# Designing a minibinder for a helical face of a DUF4032 protein

The binder covers a mostly helical surface on a DUF4032 domain-containing protein from Streptomyces, where aromatic and aliphatic side chains lie among charged ones, with a short loop at one end. It is a 67-residue minibinder with three helices, and helix 3 makes most of the contacts. All structures and effects on binding described here are computed, not measured.

Target sequence: MATQDDHAPGDRHGARTEVLAHRWVREIFRPTVRAARDHVPARMDAAELYHELLEHRWYLSERAQHDIGLDAAVEDYVRKTAAADDTCT

Starting binder: SLSVEEIEKLLVDAMRSKGVSEKEVENYVKRFRKFVGKMSKSGEPLKNLIRKSALEFMNLQVALISQ

Predicted complex (target, then binder):
Amino acid sequence: MATQDDHAPGDRHGARTEVLAHRWVREIFRPTVRAARDHVPARMDAAELYHELLEHRWYLSERAQHDIGLDAAVEDYVRKTAAADDTCT
Amino acid sequence: SLSVEEIEKLLVDAMRSKGVSEKEVENYVKRFRKFVGKMSKSGEPLKNLIRKSALEFMNLQVALISQ
Repeated sequence: MATQDDHAPGDRHGARTEVLAHRWVREIFRPTVRAARDHVPARMDAAELYHELLEHRWYLSERAQHDIGLDAAVEDYVRKTAAADDTCT
Repeated sequence: SLSVEEIEKLLVDAMRSKGVSEKEVENYVKRFRKFVGKMSKSGEPLKNLIRKSALEFMNLQVALISQ
């Protein structure tokens, strides 16, 4: 049965969404950004960096035809960014 | 589990509950749809990743408006 808005209690779902988002920040977002922070310009904000990591994960997973996972995406992103710095420096 | 459309609605509801202007809500929805649209062309093996990515996009936006 396809549900419209009446199966998603607004206030309870809104509060749960915010709670889950803040937990996700502590457990996923911050460690992920920390892993890549030192390999990007300091002025690139954390949200922008995370978006790039998500797009990188998608790009790699599409080519692999399966989800490679966030950790693998971060590792590949860092490696490719380090290689680019070597060429430019 | 939540569909991409349900995730978009949760994002919109969260933004409106925090007083985000309708213009900014529209801007975030456009960004959300563009992000998901790129992935929707990937086909069946990545269908779950599309939903996961939409969820993380929502989590990031909700966290940003809550700061």

Each variant is built from and compared with the parent sequence, meaning the best design so far. Edited residues always belong to the binder.

## Around the target's two tryptophans

The first variant changes Glu56 to Met and Met58 to Gln in helix 3. Glu56 lies against target Trp24 and Leu54 and hydrogen-bonds to Tyr50, while Met58 rests on target Thr17. The pair makes predicted binding much weaker, and no reliable complex emerges. Losing either the hydrogen bond or the nonpolar contact could be responsible.

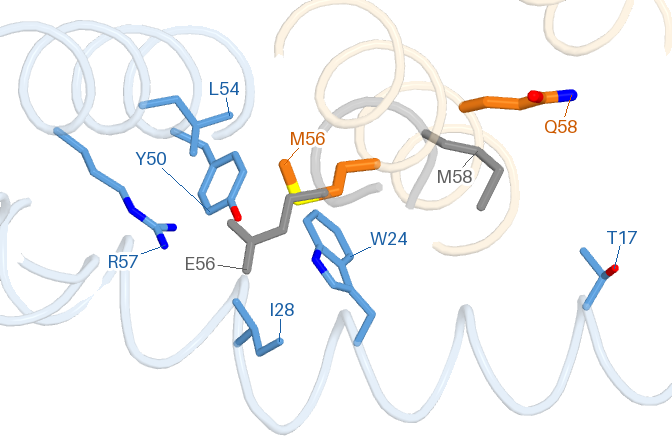
Glu56 to Met and Met58 to Gln, with old side chains in gray, new ones in orange, and target residues including Thr17, Trp24 and Tyr50 in blue. Here and below, any dashes link polar atoms that lie close in one sampled model; the description keeps to bonds found in a majority of the models.

Next is Ser42 to Tyr, in a binder loop where the serine hydrogen-bonds to target Trp58 and touches Glu62. Modelled binding under this edit is severely impaired. The binder has no dependable placement, perhaps because a large ring cannot fit where the serine sits.

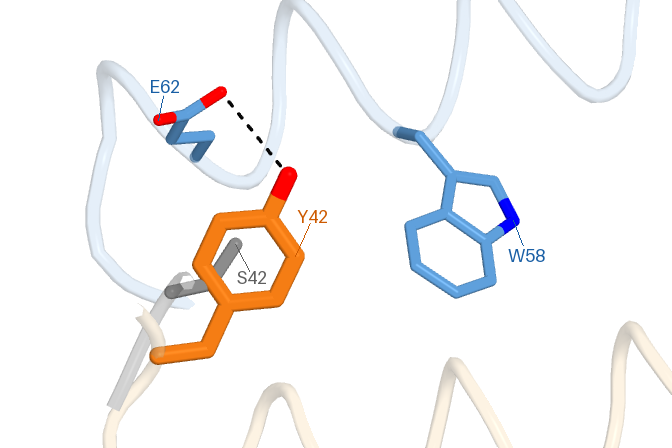
Ser42 to Tyr, beside target Trp58 and Glu62.

Leu10 to Ala trims a helix 1 residue that only grazes target His13 and Thr17. As a result, some predicted affinity is lost. Ala10 makes no consistent target contact, and binder Glu56 stops touching target Leu54. That indirect change suggests the leucine helps support the binder's own fold.

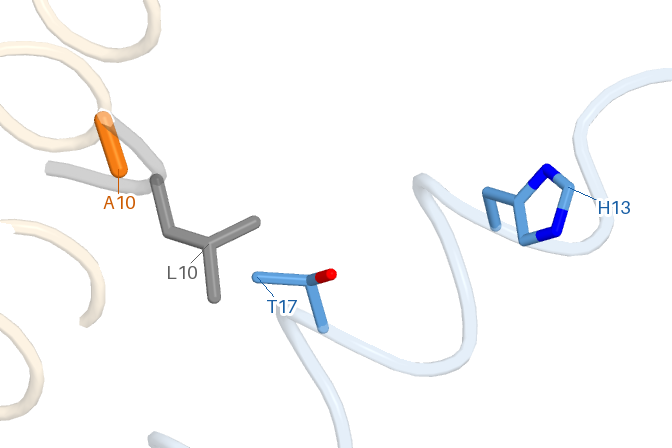
Leu10 to Ala, near target His13 and Thr17.

Met39 to Thr replaces a helix 2 side chain that leans on target Trp58. Against the target, this makes for a much worse predicted binder, with no trustworthy docking. Threonine is probably too short to cover the indole, and its branched shape also suits helices less well.

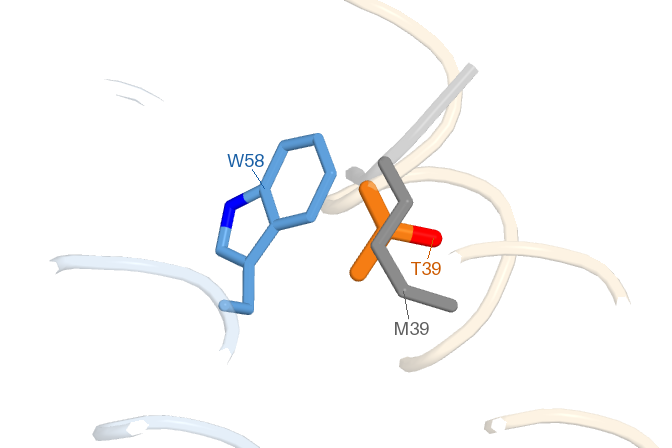
Met39 to Thr, next to target Trp58.

One turn away, Phe35 to Trp enlarges a ring that sits on target Leu54 and Glu55. The sequence containing it is predicted to bind far more loosely. No clear arrangement of the complex results, so crowding by the larger ring is only a plausible guess.

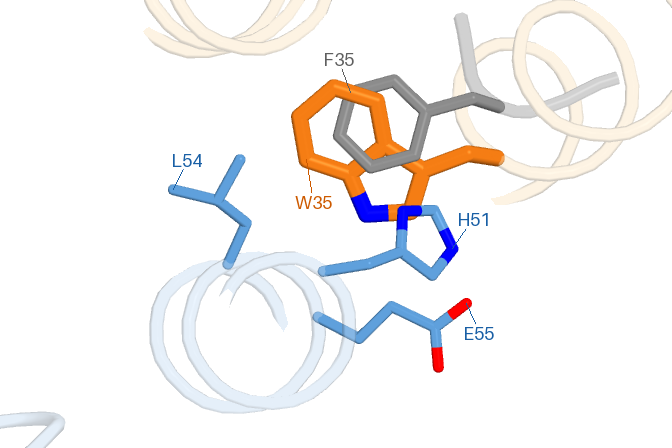
Phe35 to Trp, with target His51, Leu54 and Glu55.

Back in helix 3, Asn59 to Leu alters a residue lying against target Ala21 and Trp24. This edit makes predicted binding much stronger, and the variant becomes the parent sequence. Leu59 keeps those neighbors and also reaches target Leu20. The likely reason is that burying an amide without hydrogen-bond partners is costly, whereas the similarly sized leucine suits a nonpolar patch.

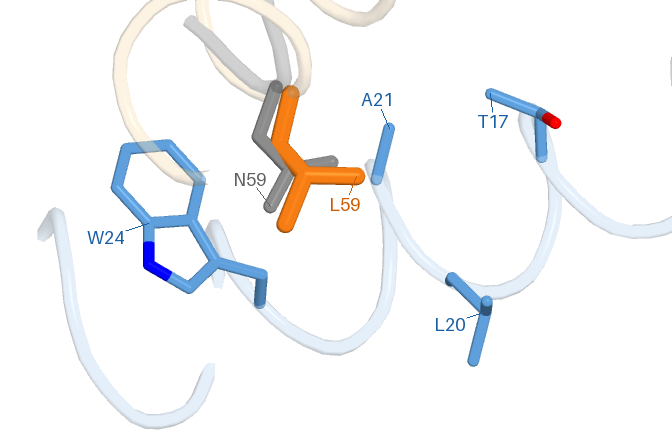
Asn59 to Leu, among target Thr17, Leu20, Ala21 and Trp24.

## The helix 1 flank and the ends of helix 3

Ser17 to Tyr changes a helix 1 residue with no lasting target contact. Predicted binding under this edit is essentially preserved, and the parent sequence stays. Tyr17 reaches target Asp11, Gly14 and Ala15. Binder Ala14 and Leu64 pick up target Thr17 and Ala47 respectively, while binder Val62 leaves target Glu18. Extra contacts evidently need not bring a net benefit.

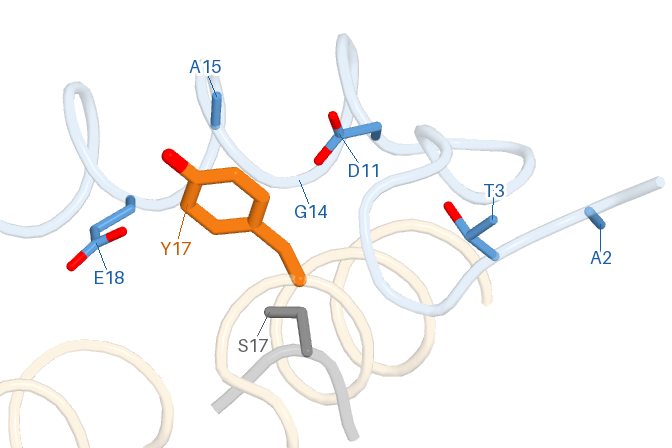
Ser17 to Tyr, with target residues including Asp11, Gly14 and Ala15.

The next variant pairs Pro45 to Ile with Leu60 to Tyr. Pro45, at the start of helix 3, just brushes target Gln65, while Leu60 nestles among target Trp24, Phe29 and Ala47. The combination makes for a far worse binder in the prediction, without a credible bound structure. Tyrosine may overfill that nonpolar pocket, although removing proline could also disturb the turn into the helix.

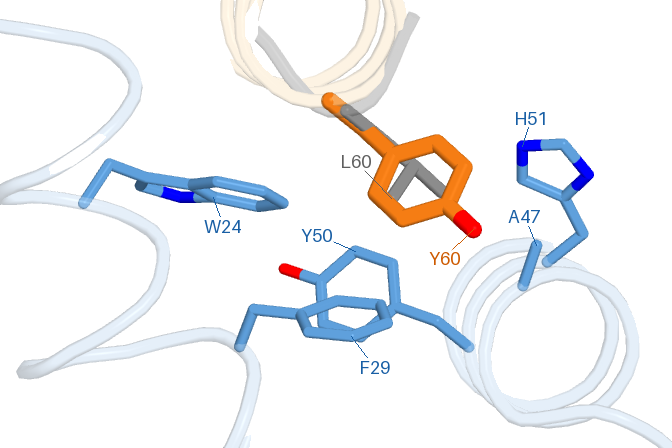
Leu60 to Tyr, among target Trp24, Phe29, Ala47, Tyr50 and His51.

Asp13 to Asn removes a charge from helix 1, at a position without regular target contact. The sequence containing it is expected to bind about as tightly as before, and is not carried forward. Asn13 does not engage the target either, which probably explains the indifference.

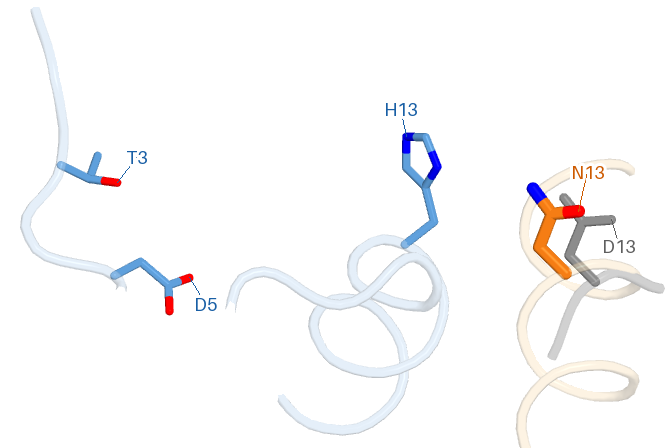
Asp13 to Asn, with target Thr3, Asp5 and His13.

Arg16 to Leu comes together with Ser66 to Arg. Arg16 has no settled target partner, while Ser66, near the end of helix 3, hydrogen-bonds to target Glu18. These edits make computed binding much weaker. Neither new residue holds onto the target, so Arg66 forms no salt bridge with that glutamate. Binder Ala14 gains target Thr17, but binder Glu56 loses its hydrogen bond to target Trp24 and its packing against Tyr50. Helix 3 may have shifted, though either edit could be the cause.

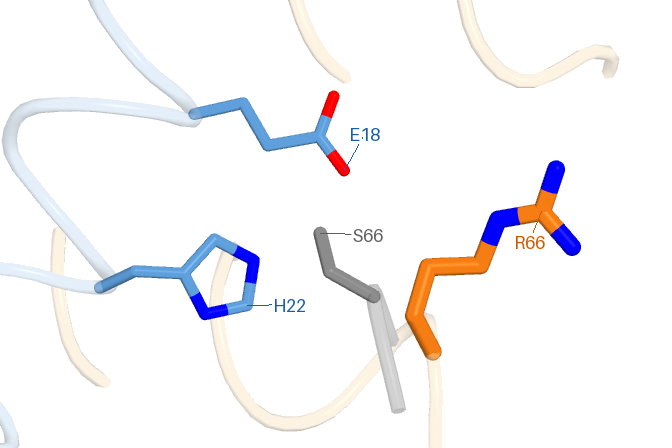
Ser66 to Arg, near target Glu18 and His22.

## The charged margins of the interface

Another variant combines Lys18 to Leu and Leu49 to Val. Lys18 forms a salt bridge with target Glu18, and Leu49 touches target Arg57 and Asp67. Predicted binding under the pair is improved, and both edits enter the parent sequence. Leu18 only skims target Glu18, while Val49 meets target Trp58, Ser61 and Asp67. Binder Ala14, Ser17 and Phe35 also gain target Thr17, Gly14 and His51 respectively. The shorter side chains may let the helices settle closer, but neither edit can be credited alone.

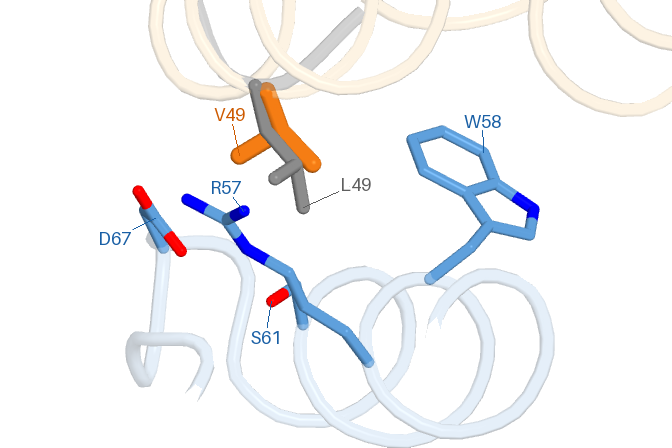
Leu49 to Val, with target Arg57, Trp58, Ser61 and Asp67.

Met58 to Phe changes the helix 3 residue resting on target Thr17. As a result, a great deal of predicted affinity is lost, and the binder's position becomes uncertain. A rigid ring may not fit where flexible methionine does. The earlier variant with polar Gln58 also fares badly, though it carries another edit.

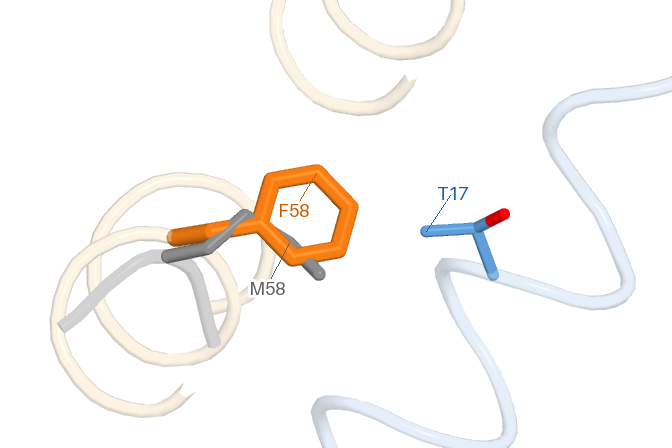
Met58 to Phe, beside target Thr17.

Lys38 to Leu is tried with Ser66 to His. In this parent sequence, Lys38 makes a salt bridge to target Glu55, while Ser66 touches target Glu18 and hydrogen-bonds to His22. Against the target, the pair makes for a much worse modelled binder, with no convincing complex to inspect. The missing salt bridge, the added bulk at position 66, or both could account for it.

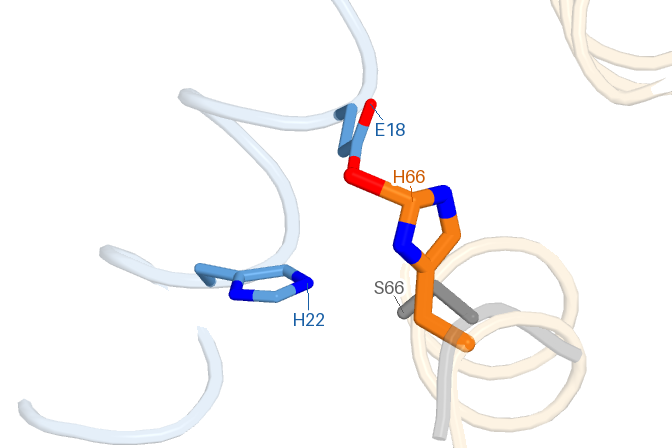
Ser66 to His, near target Glu18 and His22.

Ser66 to Ala, on its own, removes the hydroxyl from that same serine beside target Glu18 and His22. This sequence is predicted to bind with roughly unchanged tightness, and serine is kept. Ala66 still touches target Glu18 but loses the hydrogen bond, which therefore seems dispensable. If position 66 contributes to the losses in the arginine and histidine variants, size is a likelier cause.

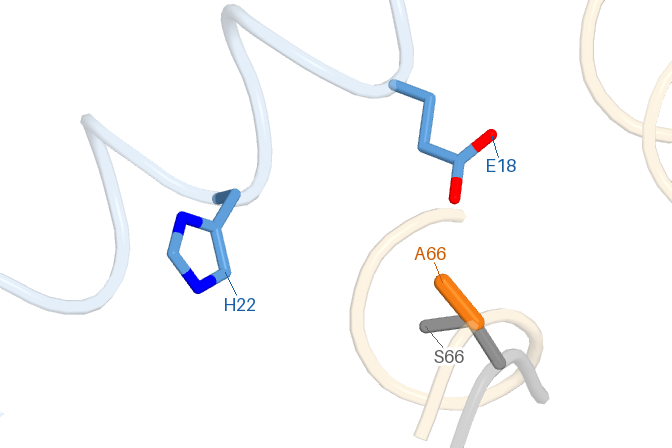
Ser66 to Ala, near target Glu18 and His22.

Lys52 to Ala removes a helix 3 charge that pairs with target Asp67 but also sits close to the target's positive Arg57. The edit makes predicted binding little different, and lysine stays. Ala52 has only a glancing contact with target Arg57. Removing an attraction and a repulsion together may roughly cancel out.

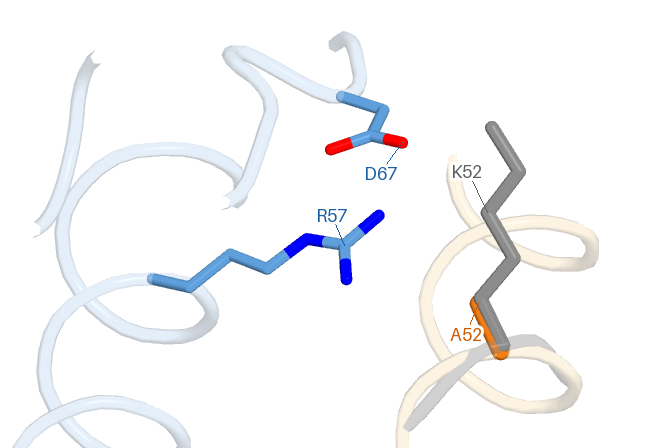
Lys52 to Ala, with target Arg57 and Asp67.

## The contact face of helix 3

Ser17 to Tyr returns alongside Leu46 to Phe and Ile50 to Val. Ser17 now touches target Gly14; Leu46 spans target Trp58, Ser61, Glu62, Gln65 and His66; and Ile50 rests on target Trp58. Predicted binding under these edits is impaired.

Tyr17 covers target Gly14 and Ala15, but Phe46 loses target Trp58 and His66, and Val50 hardly reaches the tryptophan. Binder Val49 and Leu64 also leave target Ser61 and Ala47 respectively. New hydrogen bonds link the binder's Met39 backbone and Ser42 to target Trp58, and binder Ser66 to target Glu18, apparently without compensating. Since Tyr17 alone is neutral in an earlier parent sequence, poorer packing around the tryptophan is the main suspect.

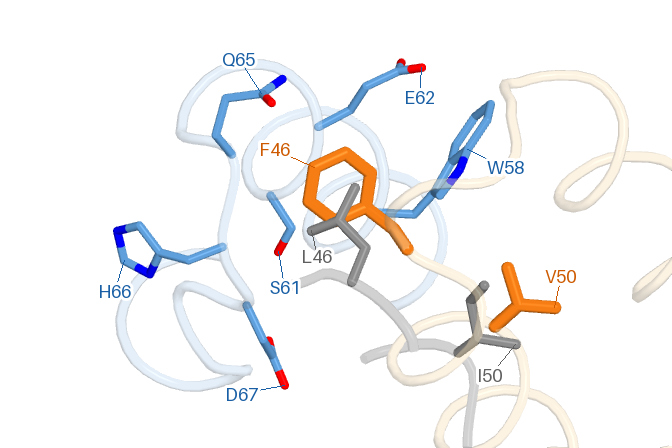
Leu46 to Phe and Ile50 to Val, with target residues including Trp58, Ser61, Glu62 and His66.

Ser17 to Tyr is also combined with Tyr28 to Glu and Glu56 to Asp. Ser17 touches target Gly14, and Tyr28 in helix 2 has no persistent target contact. Glu56 hydrogen-bonds to target Trp24 and Tyr50 and lies against both rings and Leu54. As a result of these edits, predicted affinity is gained, and all three are carried forward.

Tyr17 again covers target Gly14 and Ala15, Glu28 stays off the interface, and Asp56 keeps the glutamate's interactions. Target His51 gains binder Leu60 and loses binder Phe35, while binder Ser66 adds a hydrogen bond to target Glu18. Aspartate may make the same bonds with less flexibility to give up, but its contribution is not isolated.

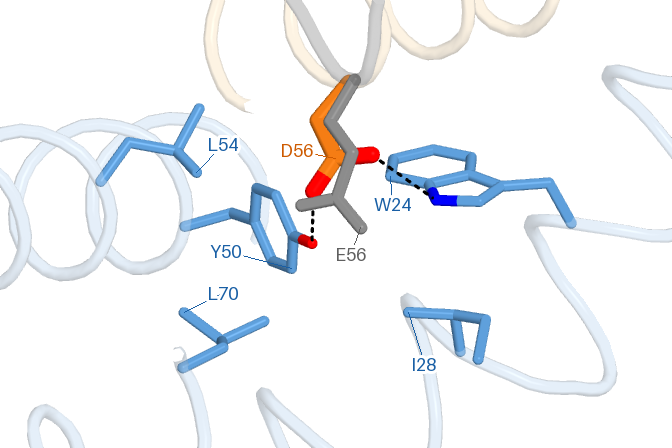
Glu56 to Asp, among target residues including Trp24, Tyr50 and Leu54.

## The interface as a whole

That variant is the best overall, with far better predicted binding than the starting binder. It carries Ser17 to Tyr, Lys18 to Leu, Tyr28 to Glu, Leu49 to Val, Glu56 to Asp and Asn59 to Leu.

Final binder: SLSVEEIEKLLVDAMRYLGVSEKEVENEVKRFRKFVGKMSKSGEPLKNVIRKSALDFMLLQVALISQ

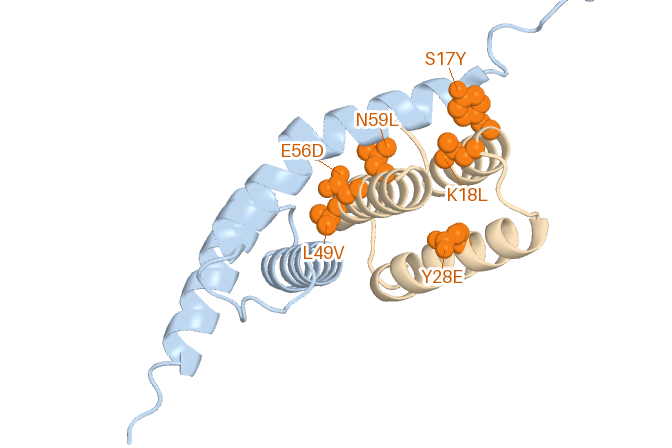
The final complex, with the target in pale blue, the binder in pale orange, and side chains that differ from the start as orange spheres.

The predictions favor closely fitted nonpolar side chains around the target's two tryptophans. At target Trp24, the clearest preference is leucine at binder position 59. Beside it, the best design keeps Leu60 and an acid at position 56 that accepts hydrogen bonds from target Trp24 and Tyr50. At target Trp58, the predictions favor binder Met39 and a small Ser42, surrounded by aliphatic Leu46, Val49 and Ile50. The evidence for binder positions 46, 49, 50, 56 and 60 comes only from combined edits.

Elsewhere on the binder, they favor keeping Leu10, Phe35 and Met58, and possibly the Lys38 salt bridge. Positions 13, 17, 52 and 66 each tolerate a substitution, although a small residue looks safest at 66. The main things to avoid are shortening Leu10 or Met39 and putting larger rings into positions that already fit, as at 35, 42 and 58.